Q: The target is 3-dehydroquinate dehydratase from Chloroflexota, possibly a single domain of it: MMRVLLINGPNLNKLGTRKPEVYGTTTLEQVILKVRNHASARGATLVDFQSNHEGAIIDWLQEMAGGADGIVINPGGLAHYSVALRDALEDTNLPVVEIHISDPATREDFRHRFVTATAAAATVTGKGWRGYLEAVDRLAEIVERSRKQ

The starting design is a 93-residue minibinder: GKEEIVQKYLTKLKEIKKKGIALYKKFKAAGDKESLAYAKFLILVAKHLIRVAEDPDYGIDPNDYTEEELDELLSNSVQMAENILALLERRAQ

Here is the predicted structure of the unmutated complex.
């Protein structure tokens, strides 16, 4: 049994209407429902948080990490510059899987660097919302492997 | 009104937190480490959701929602916590 924190960073509350040619038309609420159902089928309990505020995300990580087994995070634009979020993720001592809906290689040059990914055990990019399902699967494998040792 | 909706769900969340604390104590005494970890998780989830509902500057500002939207949003959050509680109550039987 696994307890998962799912974090969605800035602007992801607009998923489904924001740049649908890049992000698709599935809303964040619809994605969270699908990901929670997928996690539940694997015996995982998933709790989510979305914020446009870096500090709120960091505070939530600090509050919740002691009760969780792992983190799936789509940091949004914070991925490219937030050392503070990167350090907060590392300080949880939990395995982290980072997910991006779009493929950054097809986007602006400033999106090619993932500062937060240096705190992640894996990164999933460019698979649309279904990338969240893969991220949960990868996290489960990492947690299961560490428990066997 | 909106204040009555928020208070309804706060009451439910506070009750869930109280039950989570009771289950935590029970599983600690029983030495059931797995269930103890889930009880801790439920307590943390309930504390967070209470803050989301109580503090419009941190969480949900009722003025940004219709009564129907607010009710649905809070109901979904409470249901998530209730599902965790139900899991723990089954393990305690």
């Amino acid at each position: 049994m696994m307890r998962v924190l799912l974090i969605n960073g800035p602007n992801l509350n607009k998923l489904g209407t924001r740049k649908p040619e890049v992000y698709g038309t599935t809303t964040l609420e619809q994605v969270i429902l699908k990901v929670r159902n997928h996690a539940s089928a694997r015996g995982a309990t998933l709790v989510d948080f979305q914020s446009n505020h870096e500090g709120a995300i960091i505070d939530w990580l600090q509050e919740m990490a002691g009760g969780a087994d792992g983190i799936v995070i789509n940091p949004g634009g914070l991925a490219h510059y937030s050392v503070a979020l990167r350090d907060a993720l590392e300080d949880t001592n939990l395995p982290v899987v980072e997910i991006h809906i779009s493929d950054p290689a097809t986007r602006e040059d400033f999106r090619h660097r993932f500062v937060t990914a240096t705190a992640a055990a894996a990164t999933v990019t460019g698979k649309g919302w279904r990338g969240y399902l893969e991220a949960v699967d990868r996290l489960a494998e990492i947690v299961e492997r560490s428990r066997k040792q | 009104g909106k204040e009555e909706i928020v208070q309804k769900y706060l009451t439910k969340l506070k009750e869930i937190k109280k039950k989570g604390i009771a289950l935590y104590k029970k599983f600690k005494a029983a030495g059931d480490k797995e269930s103890l970890a889930y009880a801790k998780f439920l307590i943390l989830v309930a504390k967070h959701l209470i803050r989301v509902a109580e503090d419009p500057d941190y969480g949900i500002d009722p003025n940004d929602y219709t009564e129907e939207e607010l009710d649905e949003l809070l109901s979904n959050s409470v249901q998530m916590a209730e599902n965790i509680l139900a899991l723990l109550e089954r393990r305690a039987q």

Where do they meet?

A: The binder's second and third helices cover target strands carrying Arg3, Thr45, Val47 and Phe49, bordered by Met1 and by helices bearing Arg36, Trp60 and Met64. All structures and outcomes here are computed predictions, and none comes from an assay.

Q: Each step starts from the best design so far. What do the binder replacements E72N and N76Y do?

A: The pair scores below the start. Neither third-helix position had a steady target contact, and the variant cannot be placed reliably, so contacts do not explain the decline.

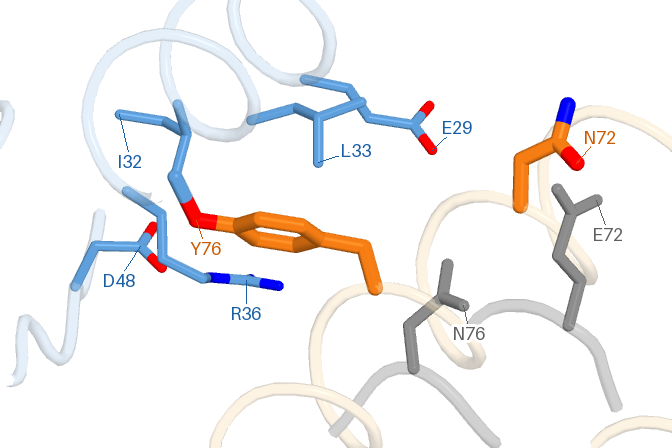
E72N and N76Y near target Glu29, Leu33 and Arg36, with old side chains gray, new ones orange and target residues blue. Dashes in these pictures mark polar contacts in a single prediction; a bond that most other predictions lack is treated as absent in the text.

Q: What about V45A, in the second helix?

A: It is predicted to be harmless, though no gain, so valine stays. Alanine still rests against target Val47, and binder Phe41 picks up target Ala68. A smaller nonpolar side chain apparently suffices.

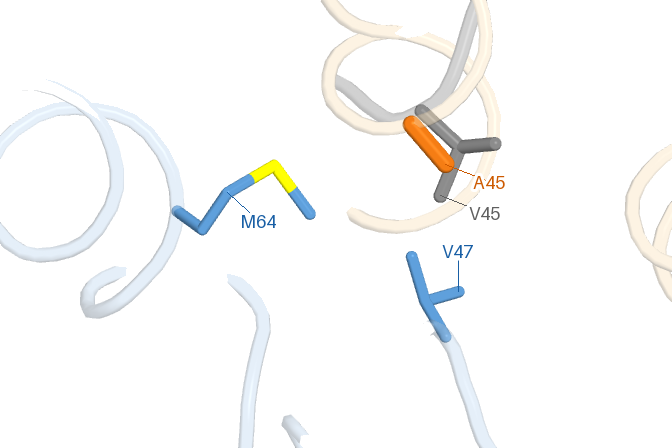
V45A beside target Val47 and Met64.

Q: And A37R, on the same helix?

A: Predicted binding is about unchanged, and alanine stays. Arginine keeps the backbone hydrogen bond to target Arg3 and adds a salt bridge to target Asp69, but approaches the positive Arg3 and Arg147. Binder Lys40 and Phe41 also each lose a contact. These effects may cancel.

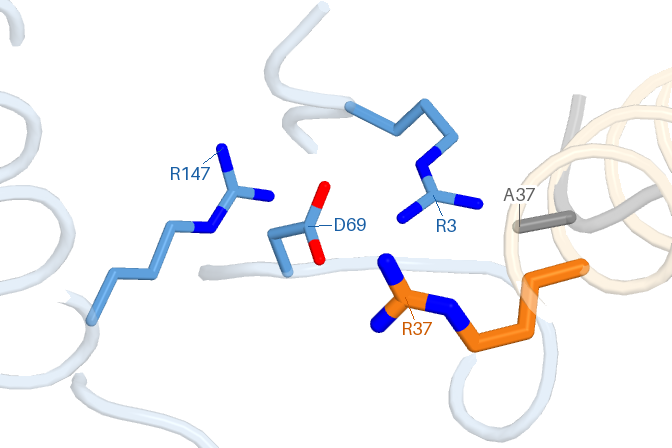
A37R among target Arg3, Asp69 and Arg147.

Q: How does K40E fare?

A: The modelled interaction gets weaker, with no dependable pose. Binder Lys40 hydrogen-bonded to the backbone of target Gly66. Glutamate cannot donate such a bond, and its negative charge may be unwelcome beside backbone carbonyls.

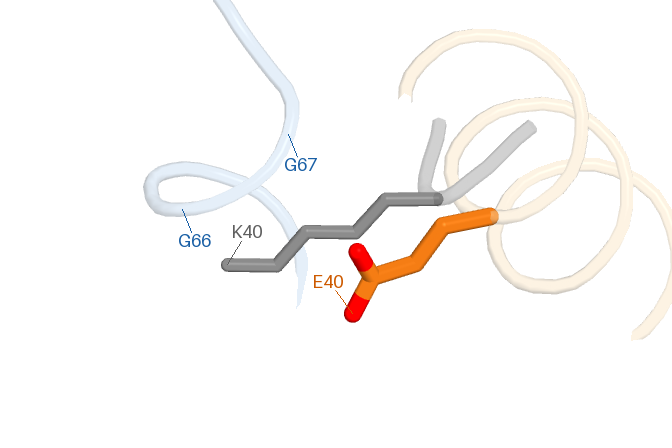
K40E beside target Gly66 and Gly67.

Q: What happens with F41Q?

A: It is predicted to impair binding severely. Binder Phe41 lay at the heart of the site, against target Arg3, Leu5, Thr45, Val47, Met64 and Gly67. The variant's placement is uncertain, but polar glutamine probably cannot replace that broad nonpolar ring.

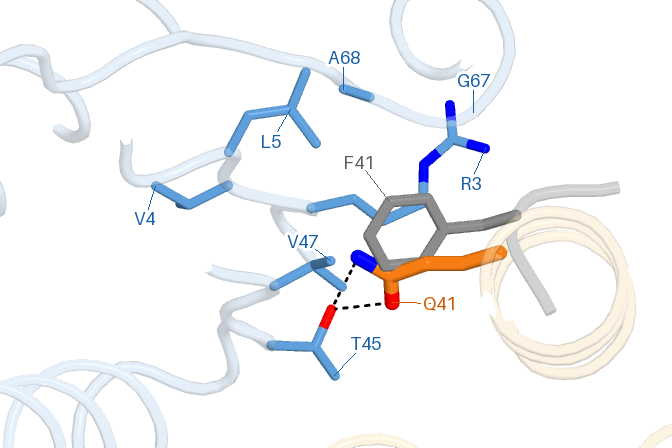
F41Q with target Arg3, Leu5, Thr45, Val47 and Gly67.

Q: And L44V with L87V?

A: Together they score far below the start. Binder Leu44 touched target Met64, and Leu87, in the third helix, touched target Met1. Valine is shorter and less suited to helices, which could matter at either position; no clear pose emerges.

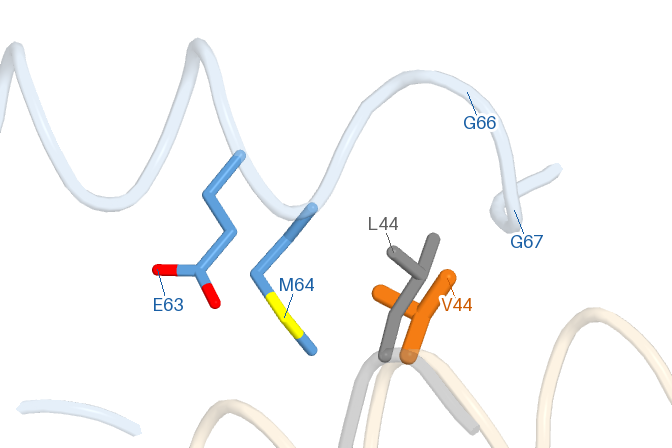
L44V near target Glu63, Met64, Gly66 and Gly67.

Q: What do E34M and Y38R do?

A: They are predicted to weaken binding, and leave the pose unresolved. Both second-helix residues lay against target Met1, while Tyr38 also touched Arg3 and Thr45 and hydrogen-bonded to the Met2 backbone. Removing an acid and adding a base near target Arg3 may cause repulsion.

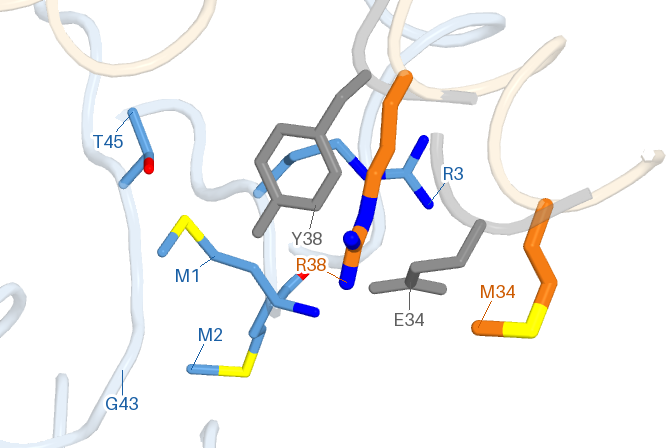
E34M and Y38R near target Met1, Met2, Arg3 and Thr45.

Q: How about Y58M with M80F?

A: The modelled interaction gets much weaker. Binder Tyr58, in a loop, only grazed target Phe49, Trp60 and Glu63, whereas third-helix Met80 nestled against target Arg36 and Val47. A rigid ring might fit poorly where flexible methionine sat, but without a trustworthy pose or separate variants, that is conjecture.

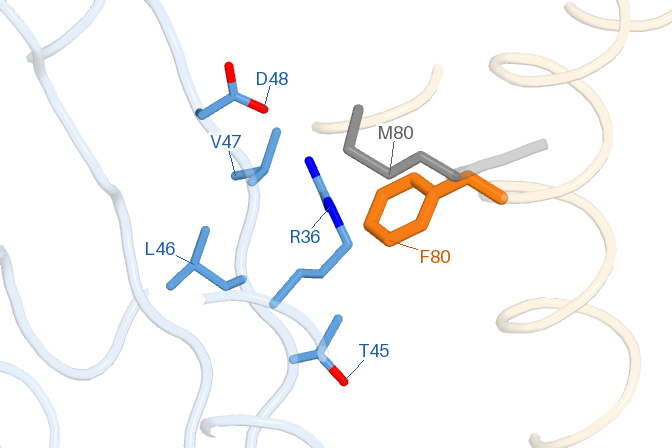
M80F near target Arg36, Thr45 and Val47.

Q: What comes of E72Y and I84V?

A: This pair is predicted to improve binding and becomes the best design so far. Tyr72 brushes target Leu33, where glutamate had no steady partner, and Val84 keeps isoleucine's contact with target Thr45. Binder Leu73, Asn76 and Met80 gain contacts with target Glu29, Arg36 and Thr45, respectively. Meanwhile binder Tyr38 loses its bond to Met2, and Phe41 leaves Leu5 and Met64. The third helix may sit more snugly, though neither replacement can be credited alone.

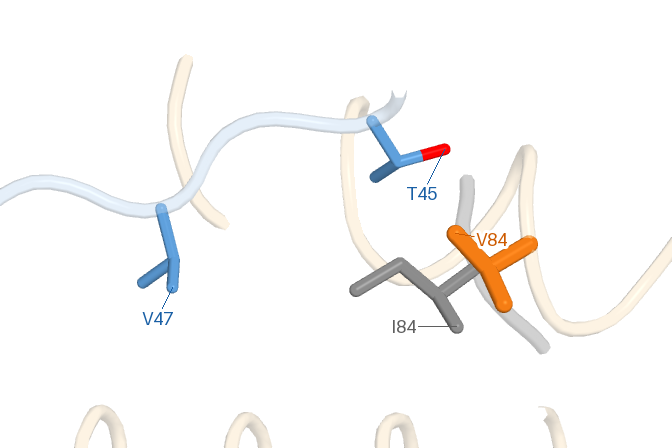
I84V beside target Thr45 and Val47.

Q: On that design, what do L44E and V45F do?

A: They are predicted to be very harmful, yielding no reliable complex. Binder Leu44 and Val45 covered target Met64 and Val47. Glutamate would bring charge to a nonpolar patch, and phenylalanine may crowd a space suited to valine or alanine.

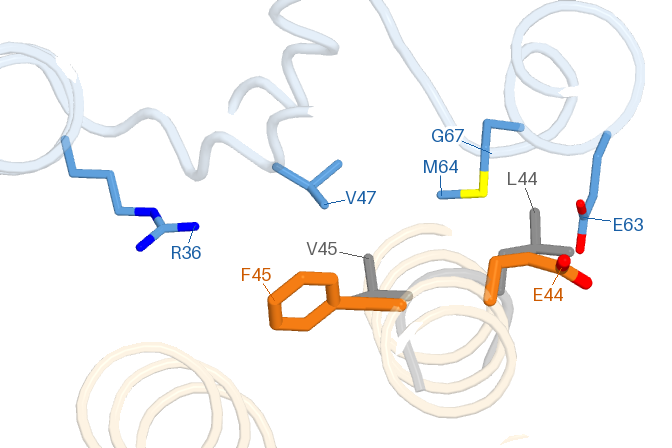
L44E and V45F laid onto the earlier design's pose, near target Val47, Glu63 and Met64.

Q: And F41D with L73N?

A: The variant scores far below the best design so far, and its position is unclear. Binder Phe41 covered target Arg3, Thr45, Val47 and Gly67, and Leu73 leaned on target Glu29. Given the glutamine result, losing the ring could be enough, though Asn73 may contribute.

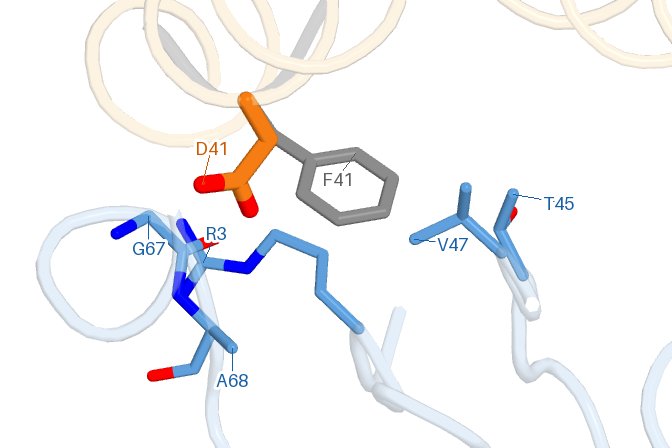
F41D laid onto the earlier design's pose, near target Arg3, Thr45 and Val47.

Q: What does M80E do?

A: Predicted binding falls sharply. Binder Met80 fitted against target Arg36, Thr45 and Val47. Glutamate could in principle pair with the arginine, but no convincing pose appears, suggesting that this spot needs nonpolar bulk more than charge.

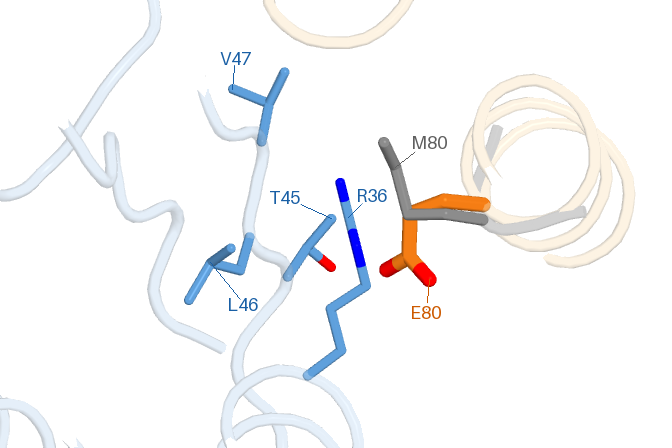
M80E among target Arg36, Thr45 and Val47.

Q: How does Y38D fare?

A: It is predicted to strengthen binding greatly and is carried forward. Tyrosine touched target Met1 and Arg3 and hydrogen-bonded to the Met1 backbone. Aspartate still touches Met1 and forms a salt bridge with Arg3. Binder Glu34 now bridges to Arg3 too and bonds to the Met1 backbone, and Lys40 meets target Gly67. Charge pairing probably outweighs the contacts lost by binder Ala37, Asn76 and Leu87.

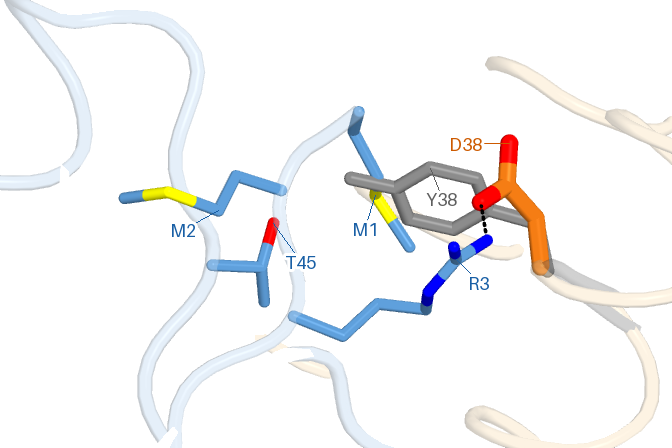
Y38D near target Met1, Met2, Arg3 and Thr45.

Q: What about E34I with D38N?

A: The modelled interaction gets weaker, so both acids stay. Ile34 has no steady target contact, Asn38 only touches target Met1, and both salt bridges to target Arg3 vanish. Binder Ala37 and Asn76 regain hydrogen bonds, evidently without compensating. This supports a role for negative charge, without separating the two positions.

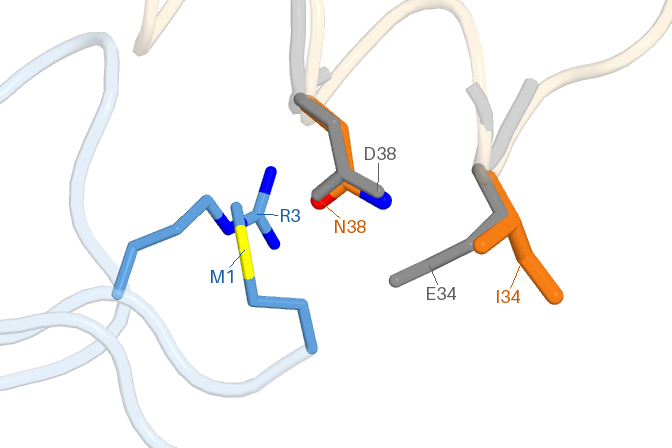
E34I and D38N beside target Met1 and Arg3.

Q: And K40Y with S77N?

A: The pair is predicted to be helpful and is kept. Tyr40 lies against target Gly66 and Gly67 as lysine did, but without the hydrogen bond, so that bond looks dispensable. Glycines leave backbone exposed, which may suit a flat ring. In the third helix, Asn77 hydrogen-bonds to target Arg36, which serine hardly reached. Binder Glu34 loses its salt bridge. Either replacement could account for the gain.

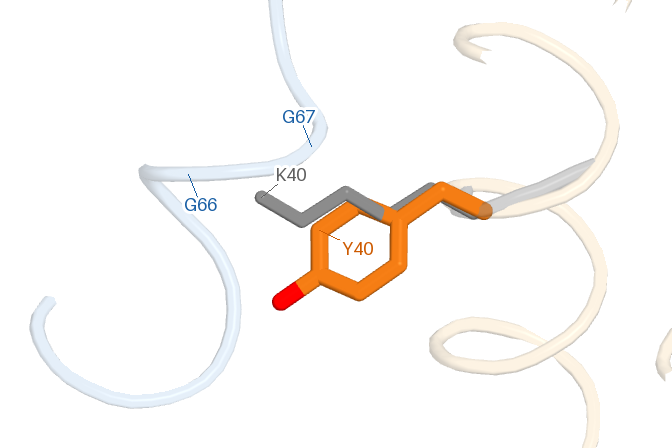
K40Y beside target Gly66 and Gly67.

Q: Which design comes out best overall?

A: The one carrying Y38D, K40Y, E72Y, S77N and I84V, which scores far above the start and has a confidently predicted interface: GKEEIVQKYLTKLKEIKKKGIALYKKFKAAGDKESLADAYFLILVAKHLIRVAEDPDYGIDPNDYTEEELDYLLSNNVQMAENVLALLERRAQ

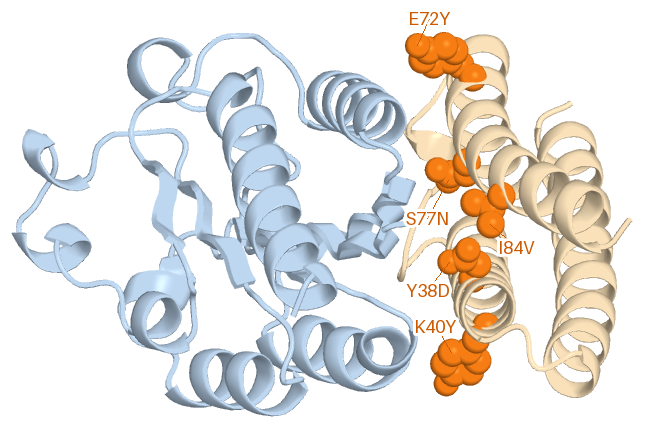
The final complex, with the target pale blue, the binder pale orange and side chains that differ from the start as orange spheres.

Q: What does this target want from a binder?

A: The predictions favor a nonpolar center: binder Phe41 over target Arg3, Thr45 and Val47, Met80 against Arg36 and Val47, Leu44 on Met64, and a small side chain at 45. Binder His48, never varied, meets target Phe49 and Trp60. At the edge, they favor an acid at binder position 38 facing target Arg3, the clearest single gain. Tyr40 with Asn77, and Tyr72 with Val84, are supported only as pairs.

They disfavor glutamine at binder position 41 and glutamate at 40 or 80. Paired replacements also caution against aspartate at 41, shortening or charging 44, large rings at 45 or 80, and neutral or positive residues at 34 and 38 together.